Engineer: On this cyclin-dependent kinases regulatory subunit, a nanobody faces strands that mix aromatic and aliphatic side chains with histidines and glutamate. How does it cover the greasy parts while accommodating the polar ones?

The target sequence: MTLRIAHKQIYYSDKYFEEHYEYRHVMVPRELSKQVPKTHLISEEEWRRLGIQQSLGWVHYMIHEPDLHILLFRRPLPKEQQK

The starting nanobody, numbered sequentially rather than by an antibody scheme: EVQLQASGGGFVQPGGSLRLSCAASGSGFSSINVGWFRQAPGKEREFVSAISSDSGQRSYYADSVKGRFTISRDNSKNTVYLQMNSLRAEDTATYYCAPQRHPPLPSSPDYWGQGTQVTVSS

Computed backbone of the complex, before any changes:
């Protein structure tokens, strides 16, 4: 177990919440970020090919223009958790 | 460019409340999203809450504060507020506010400004 290559690994943020959605961002190594299309939001198949591992339902919902290596995800909250 | 300054910290007993203020100077306040972050000794800075500038004014919360903290903004006063209720010892930290490009993500400013200390102790 070594952390000296952590910047070459995929980082998953803690989740954060608003009324209808839960959110997280995922940081991929800059070498992998070159494979992220700049022209469209990527599908589940596409981000799984990048090595991102997260449960079903997460949607890449916005391109983060300042840093394309940061992928922004959201997923609807269950109705009983929505206020 | 807008500059933000946090204030309103203090000492409070567990279960107590405080309201922090994030006051803006410069121009463009009404067009920026604002986020609150905190850092406890020995820990990394973490996201607390954010509020968007859009007409819907969406409010975002970290899991650890959801239901206890409420973020709001008053564009006429160029100020964002963080109402902190039901405070716990783990909320003890220095609190910072900063502009955001997207509310859940921190901007990476070269300067965070001075924070405001919140201490929750029995």
């Amino acid at each position: 177990m070594t952390l000296r290559i952590a910047h070459k690994q995929i980082y998953y943020s803690d989740k954060y919440f608003e009324e209808h959605y839960e959110y997280r961002h995922v940081m991929v190594p800059r070498e992998l970020s070159k494979q992220v299309p700049k022209t469209h939001l990527i599908s589940e198949e596409e981000w799984r090919r990048l090595g991102i591992q997260q449960s079903l339902g997460w949607v890449h919902y916005m391109i983060h223009e300042p840093d394309l290596h940061i992928l922004l995800f959201r997923r609807p909250l269950p109705k009983e958790q929505q206020k | 460019e807008v500059q933000l300054q946090a204030s309103g910290g203090g000492f409070v007993q567990p279960g107590g409340s405080l309201r922090l203020s994030c006051a803006a100077s410069g121009s463009g306040f009404s067009s920026i999203n604002v986020g609150w972050f905190r850092q406890a000794p020995g820990k990394e800075r973490e996201f607390v809450s954010a509020i968007s500038s859009d007409s819907g004014q969406r409010s975002y919360y970290a899991d650890s504060v959801k239901g206890r903290f409420t973020i709001s903004r008053d564009n006429s006063k160029n100020t964002v507020y963080l109402q902190m209720n039901s405070l716990r010892a783990e909320d003890t930290a220095t609190y910072y506010c900063a502009p955001q490009r997207h509310p859940p993500l921190p901007s990476s400013p070269d300067y965070w400004g001075q924070g405001t200390q919140v201490t929750v102790s029995s």

Analyst: Its framework lies against target Tyr16, Phe17, Glu18 and Tyr23, while CDR3 reaches toward His64, Ile70 and Leu72. Nothing here has been made or tested; structures and binding effects alike are predictions.

Engineer: Binder Pro104, in CDR3, rests against target Tyr16. Should Pro104Thr be considered a gain-of-binding variant?

Analyst: No, it is predicted to lose binding. No reliable pose emerges, perhaps because proline's ring holds the loop in shape.

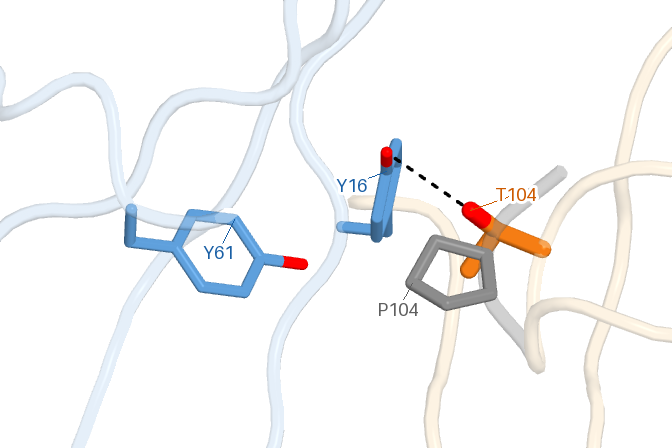
Pro104Thr near target Tyr16 and Tyr61, with the old side chain gray, the new one orange and target residues blue. The close-ups each come from a single predicted structure, whose polar contacts are dashed; the description keeps to bonds found in a majority of the models.

Engineer: Next door, binder Leu105 contacts target His64, Ile70 and Leu72. If I introduce Pro104Arg with Leu105Ile, does binding go down?

Analyst: Yes, predicted binding drops, and the placement is uncertain. Either losing proline or moving leucine's branch toward the backbone could be responsible.

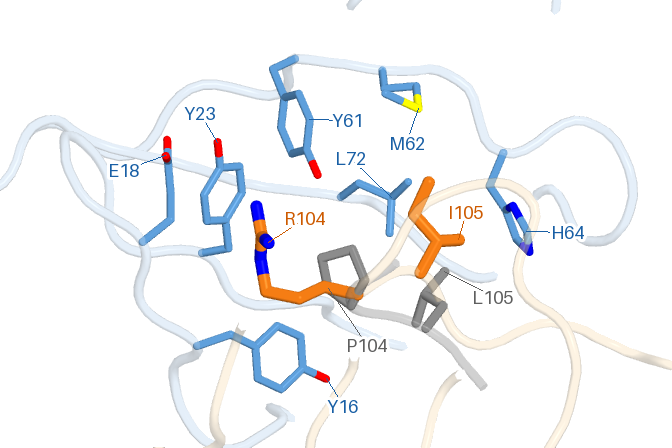
Pro104Arg and Leu105Ile, with target Tyr16, Tyr23, His64 and Leu72.

Engineer: His102, also in CDR3, touches target Met62. Does His102Leu enhance binding?

Analyst: No, modelled binding is about unaltered. Leucine finds no lasting contact, but binder Pro103 gains target Tyr23 and Tyr61, possibly compensating. The starting design remains the running best.

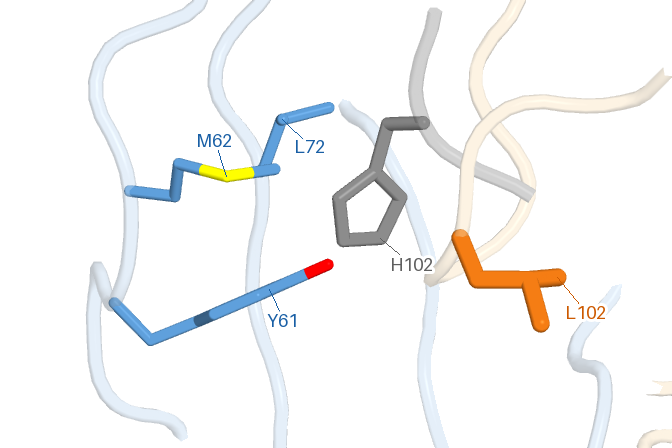
His102Leu near target Tyr61, Met62 and Leu72.

Engineer: Back at the proline against target Tyr16, would Pro104Met hurt how this binder sticks?

Analyst: Yes, it's predicted to hurt, leaving no dependable pose. Methionine is hydrophobic but flexible, so greasiness alone apparently cannot replace the ring.

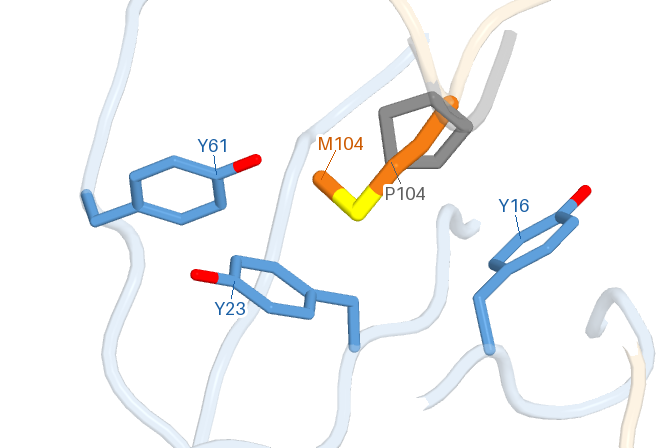
Pro104Met beside target Tyr16, Tyr23 and Tyr61.

Engineer: Binder Arg58, in CDR2, sits near the like charge of target Arg74. Is Arg58Asn stronger or weaker?

Analyst: Weaker, in the prediction, with no trustworthy placement. Removing a repulsion might be expected to help, so that contact doesn't explain the result.

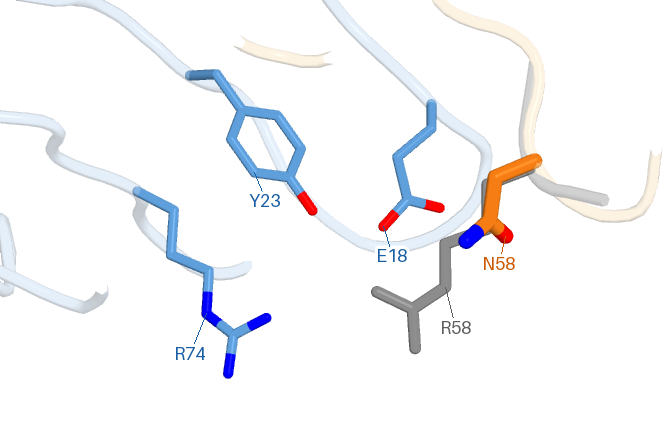
Arg58Asn with target Glu18, Tyr23 and Arg74.

Engineer: Arg58Glu reverses that charge, and Leu105His changes the residue against target Ile70 and Leu72. Is the pair a gain-of-binding variant?

Analyst: No, it loses predicted binding, and the pose is unresolved. Histidine may be too polar for that patch, or glutamate may repel target Glu18.

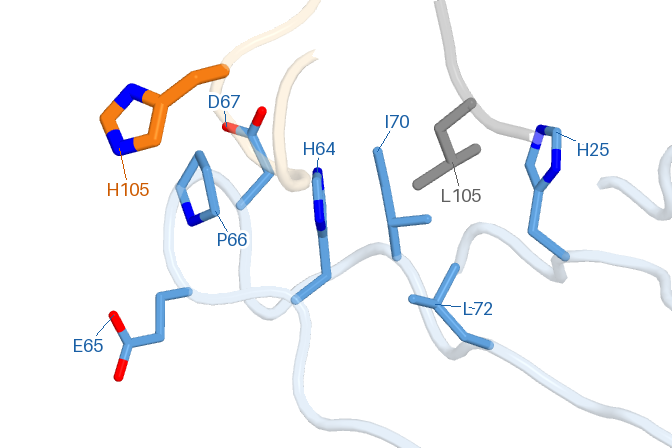
Leu105His laid onto the earlier design's pose, near target His64, Ile70 and Leu72.

Engineer: If I introduce Leu105Phe alone, at that same patch, does binding go down?

Analyst: No, computed binding goes up, making this the running best. Phenylalanine meets target His25, His64 and Ile70, and binder Arg101 gains target Pro66. A broad nonpolar ring plausibly covers the patch better.

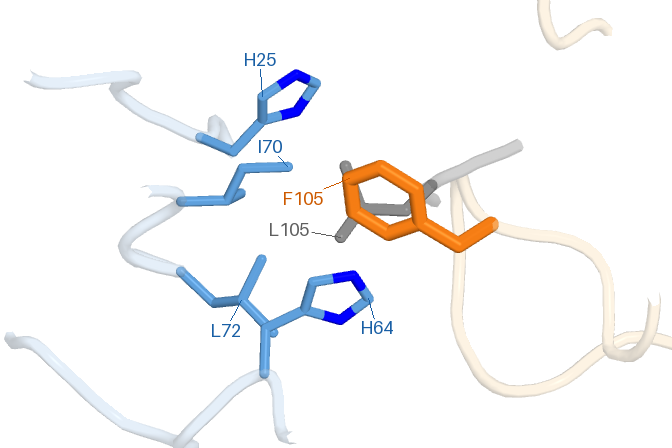
Leu105Phe among target His25, His64, Ile70 and Leu72.

Engineer: In that design, binder Pro103 lies against target Tyr16 and makes a backbone hydrogen bond to it. Does Pro103Phe with Phe105Gln enhance binding?

Analyst: No, it sharply reduces predicted binding, with no credible pose. Trading the ring at 105 for a polar amide is a likely cost, though the substitutions aren't separated.

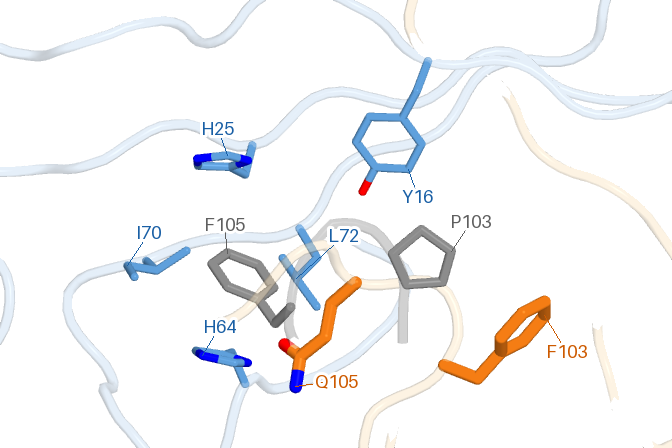
Pro103Phe and Phe105Gln laid onto the earlier design's pose, with target Tyr16, His25, His64 and Ile70.

Engineer: Binder His102 now touches target Met62 and Leu72 and hydrogen-bonds to His64. Would His102Phe, with the reversion Phe105Leu, hurt?

Analyst: Yes, it's predicted to hurt badly, and the binder has no clear placement. Phenylalanine's side chain cannot make that hydrogen bond, and leucine gives back the earlier gain; both may matter.

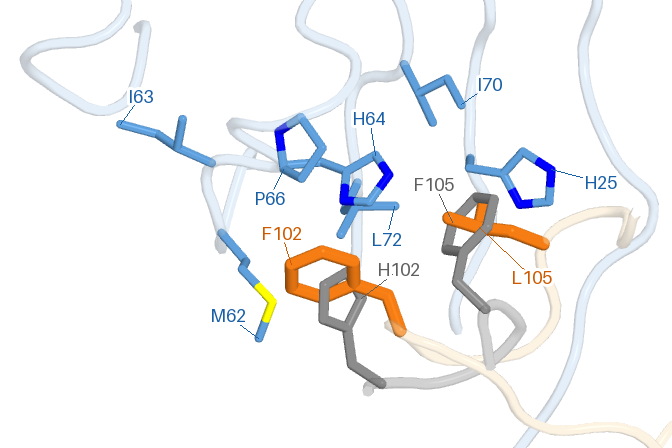
His102Phe and Phe105Leu near target His25, Met62, His64 and Leu72.

Engineer: Phe105His swaps the ring facing target His25, His64 and Ile70. Stronger or weaker?

Analyst: Far weaker, as modelled, with no convincing pose. Histidine is aromatic but smaller and more polar, suggesting that this position needs nonpolar surface.

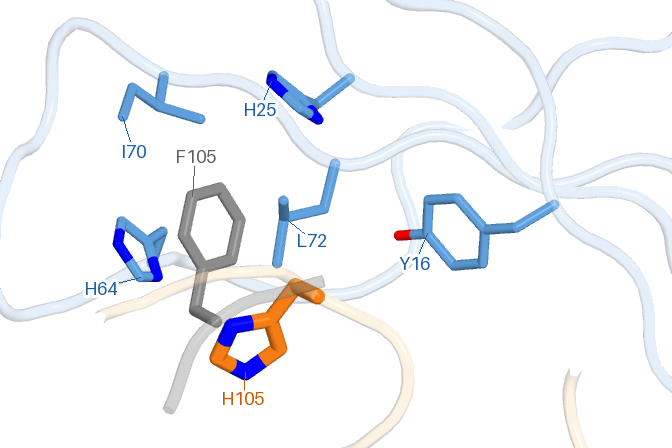
Phe105His laid onto the earlier design's pose, near target His25, His64 and Ile70.

Engineer: In CDR2, Arg58 now grazes target Glu18, and Ser59 brushes Phe17, Glu18 and Glu19. Is Arg58Lys with Ser59Leu a gain-of-binding variant?

Analyst: No, it is expected to lose binding. Both replacements keep the same faint contacts, which leaves the loss unexplained. The Leu105Phe design stays the running best.

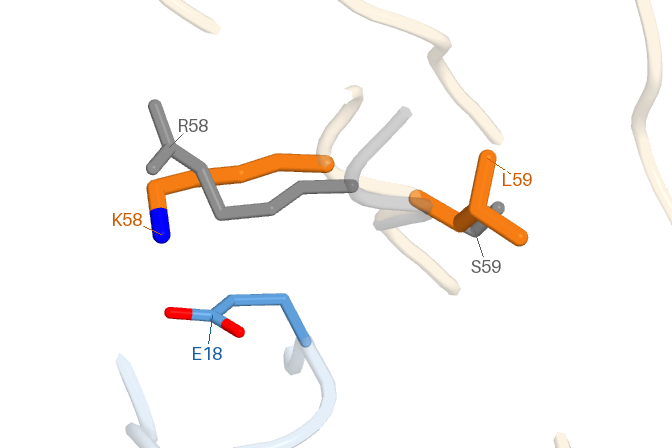
Arg58Lys and Ser59Leu near target Glu18.

Engineer: If I introduce Pro103Leu, replacing the proline bonded to target Tyr16, does binding go down?

Analyst: No, predicted binding goes up, and this becomes the running best. Leucine holds no steady contact, but binder Pro104 moves from target Tyr16 to Tyr23 and Tyr61, while binder Pro106 takes over Tyr16. Binder Arg101 loses target Pro66, and His102 loses Met62. Removing this proline seemingly lets the loop settle into a better fit.

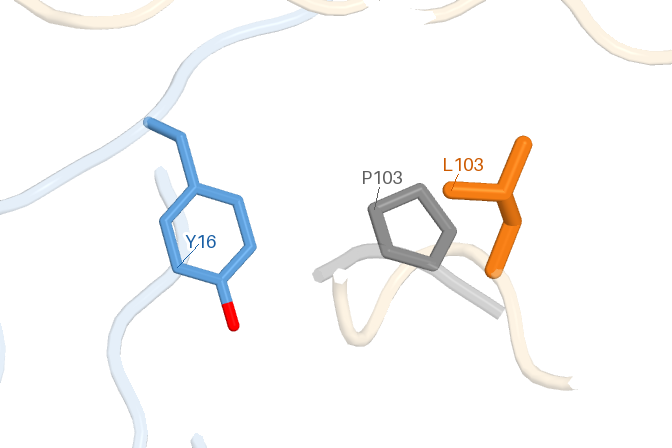
Pro103Leu beside target Tyr16.

Engineer: Binder His102 now lies against target His64 and Pro66, while Gly56 in CDR2 has no persistent contact. Does Gly56Val with His102Trp enhance binding?

Analyst: Yes, it enhances computed binding, and both carry forward into the running best. Tryptophan keeps histidine's partners, valine stays clear of the target, and binder Arg58 gains a salt bridge with target Glu18. The larger ring may cover more surface, or valine may steady CDR2; neither can claim the credit alone.

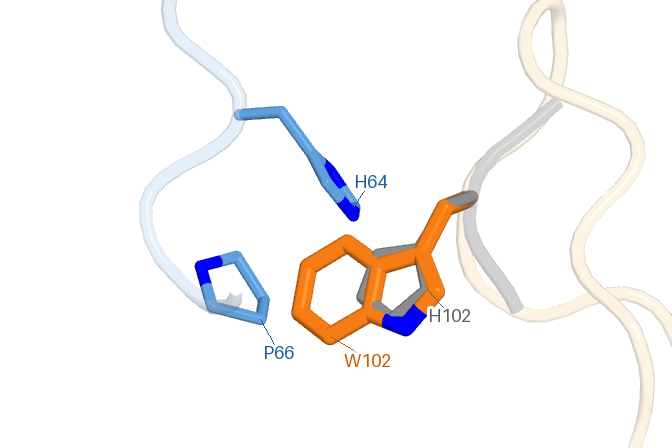
His102Trp against target His64 and Pro66.

Engineer: With binder Pro104 now against target Tyr23 and Tyr61, would Pro104Leu hurt?

Analyst: Yes, it's predicted to hurt severely, leaving no reliable pose. Every design replacing this proline fares worse, probably because its rigid ring both shapes the loop and fits against tyrosines.

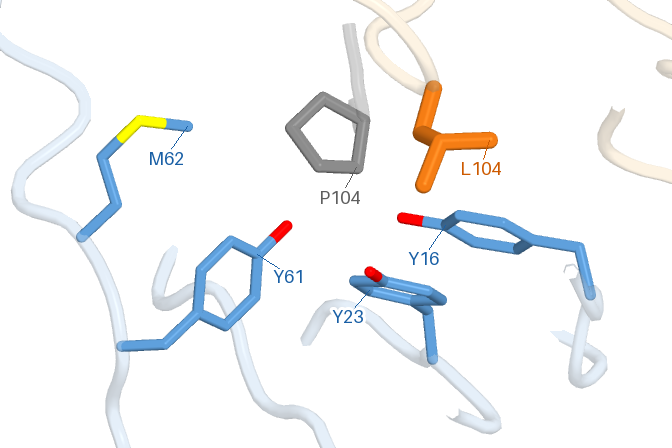
Pro104Leu laid onto the earlier design's pose, near target Tyr16, Tyr23 and Tyr61.

Engineer: Binder Ser59 only skims target Phe17 and Glu18. Is Ser59Ala stronger or weaker?

Analyst: Neither; predicted binding is about equal. Alanine skims the same residues, so the hydroxyl appears to contribute little. The running best keeps serine.

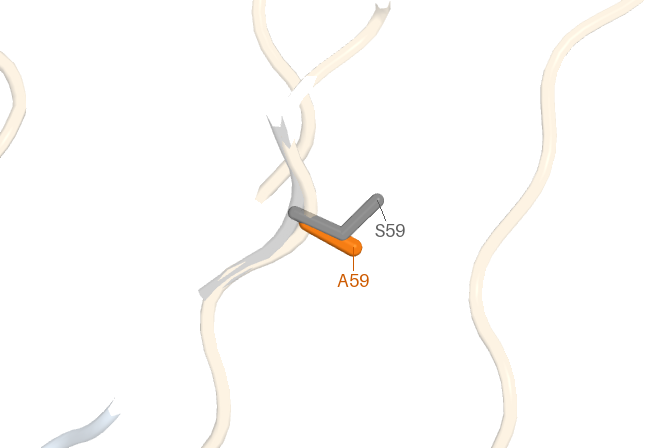
Ser59Ala, with no target residue close enough to be drawn.

Engineer: Binder Arg58 lies along target Glu18 and pairs with its charge. Is Arg58Tyr a gain-of-binding variant?

Analyst: No, it loses a great deal of predicted binding. The binder adopts a different pose, with tyrosine against target Gln53 and Gln54. The lost salt bridge may have helped anchor the previous orientation.

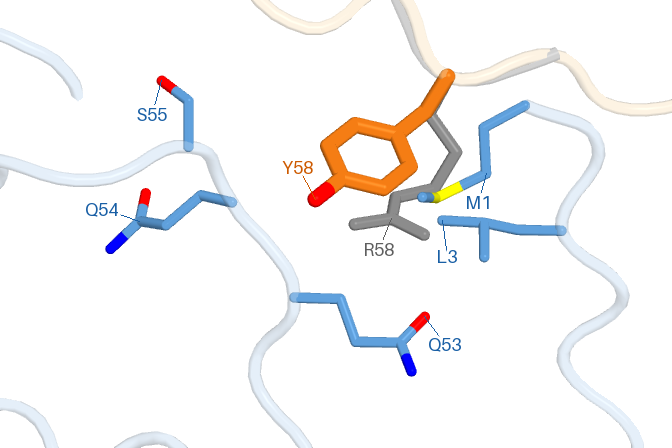
Arg58Tyr near target Gln53, Gln54 and Ser55, with the old binder laid onto the new pose.

Engineer: Which design comes out best overall?

Analyst: The one carrying Gly56Val, His102Trp, Pro103Leu and Leu105Phe. It is predicted to bind far better than the start, with moderate confidence in its interface.

Its sequence: EVQLQASGGGFVQPGGSLRLSCAASGSGFSSINVGWFRQAPGKEREFVSAISSDSVQRSYYADSVKGRFTISRDNSKNTVYLQMNSLRAEDTATYYCAPQRWLPFPSSPDYWGQGTQVTVSS

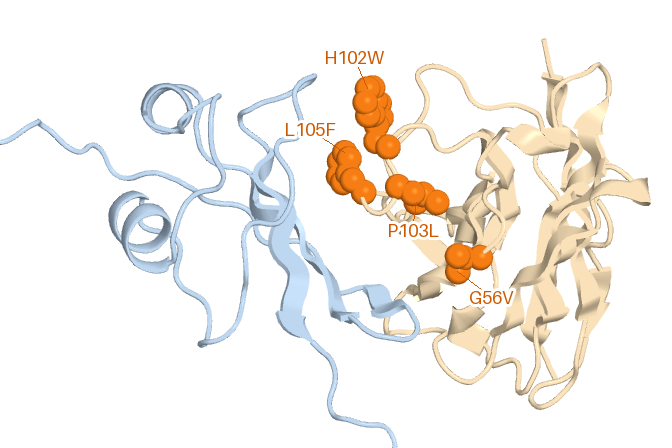
The whole final complex, with the target pale blue, the binder pale orange and side chains differing from the start as orange spheres.

Engineer: What does this target want from a binder?

Analyst: The predictions favor a nonpolar, ring-rich CDR3: Phe105 against target His25, His64, Ile70 and Leu72, Pro104 against Tyr23 and Tyr61, and Pro106 against Tyr16. Trp102 fits against target His64 and Pro66, though its benefit is not separated from Val56's. At binder position 103, leucine is preferred to proline, apparently for loop shape. In CDR2, the predictions favor Arg58 paired with target Glu18, while position 59 accepts serine or alanine.

The framework, never varied here, supplies the rest. Binder Phe47 meets target Tyr16, Tyr60 meets Glu18 and Tyr23, and Asp63 and Lys66 meet Phe17. Backbone hydrogen bonds join binder Tyr61 to target Phe17 and binder Asp63 to target Lys15.

The predictions argue against replacing binder Pro104, putting a polar side chain at 105, or giving up Arg58.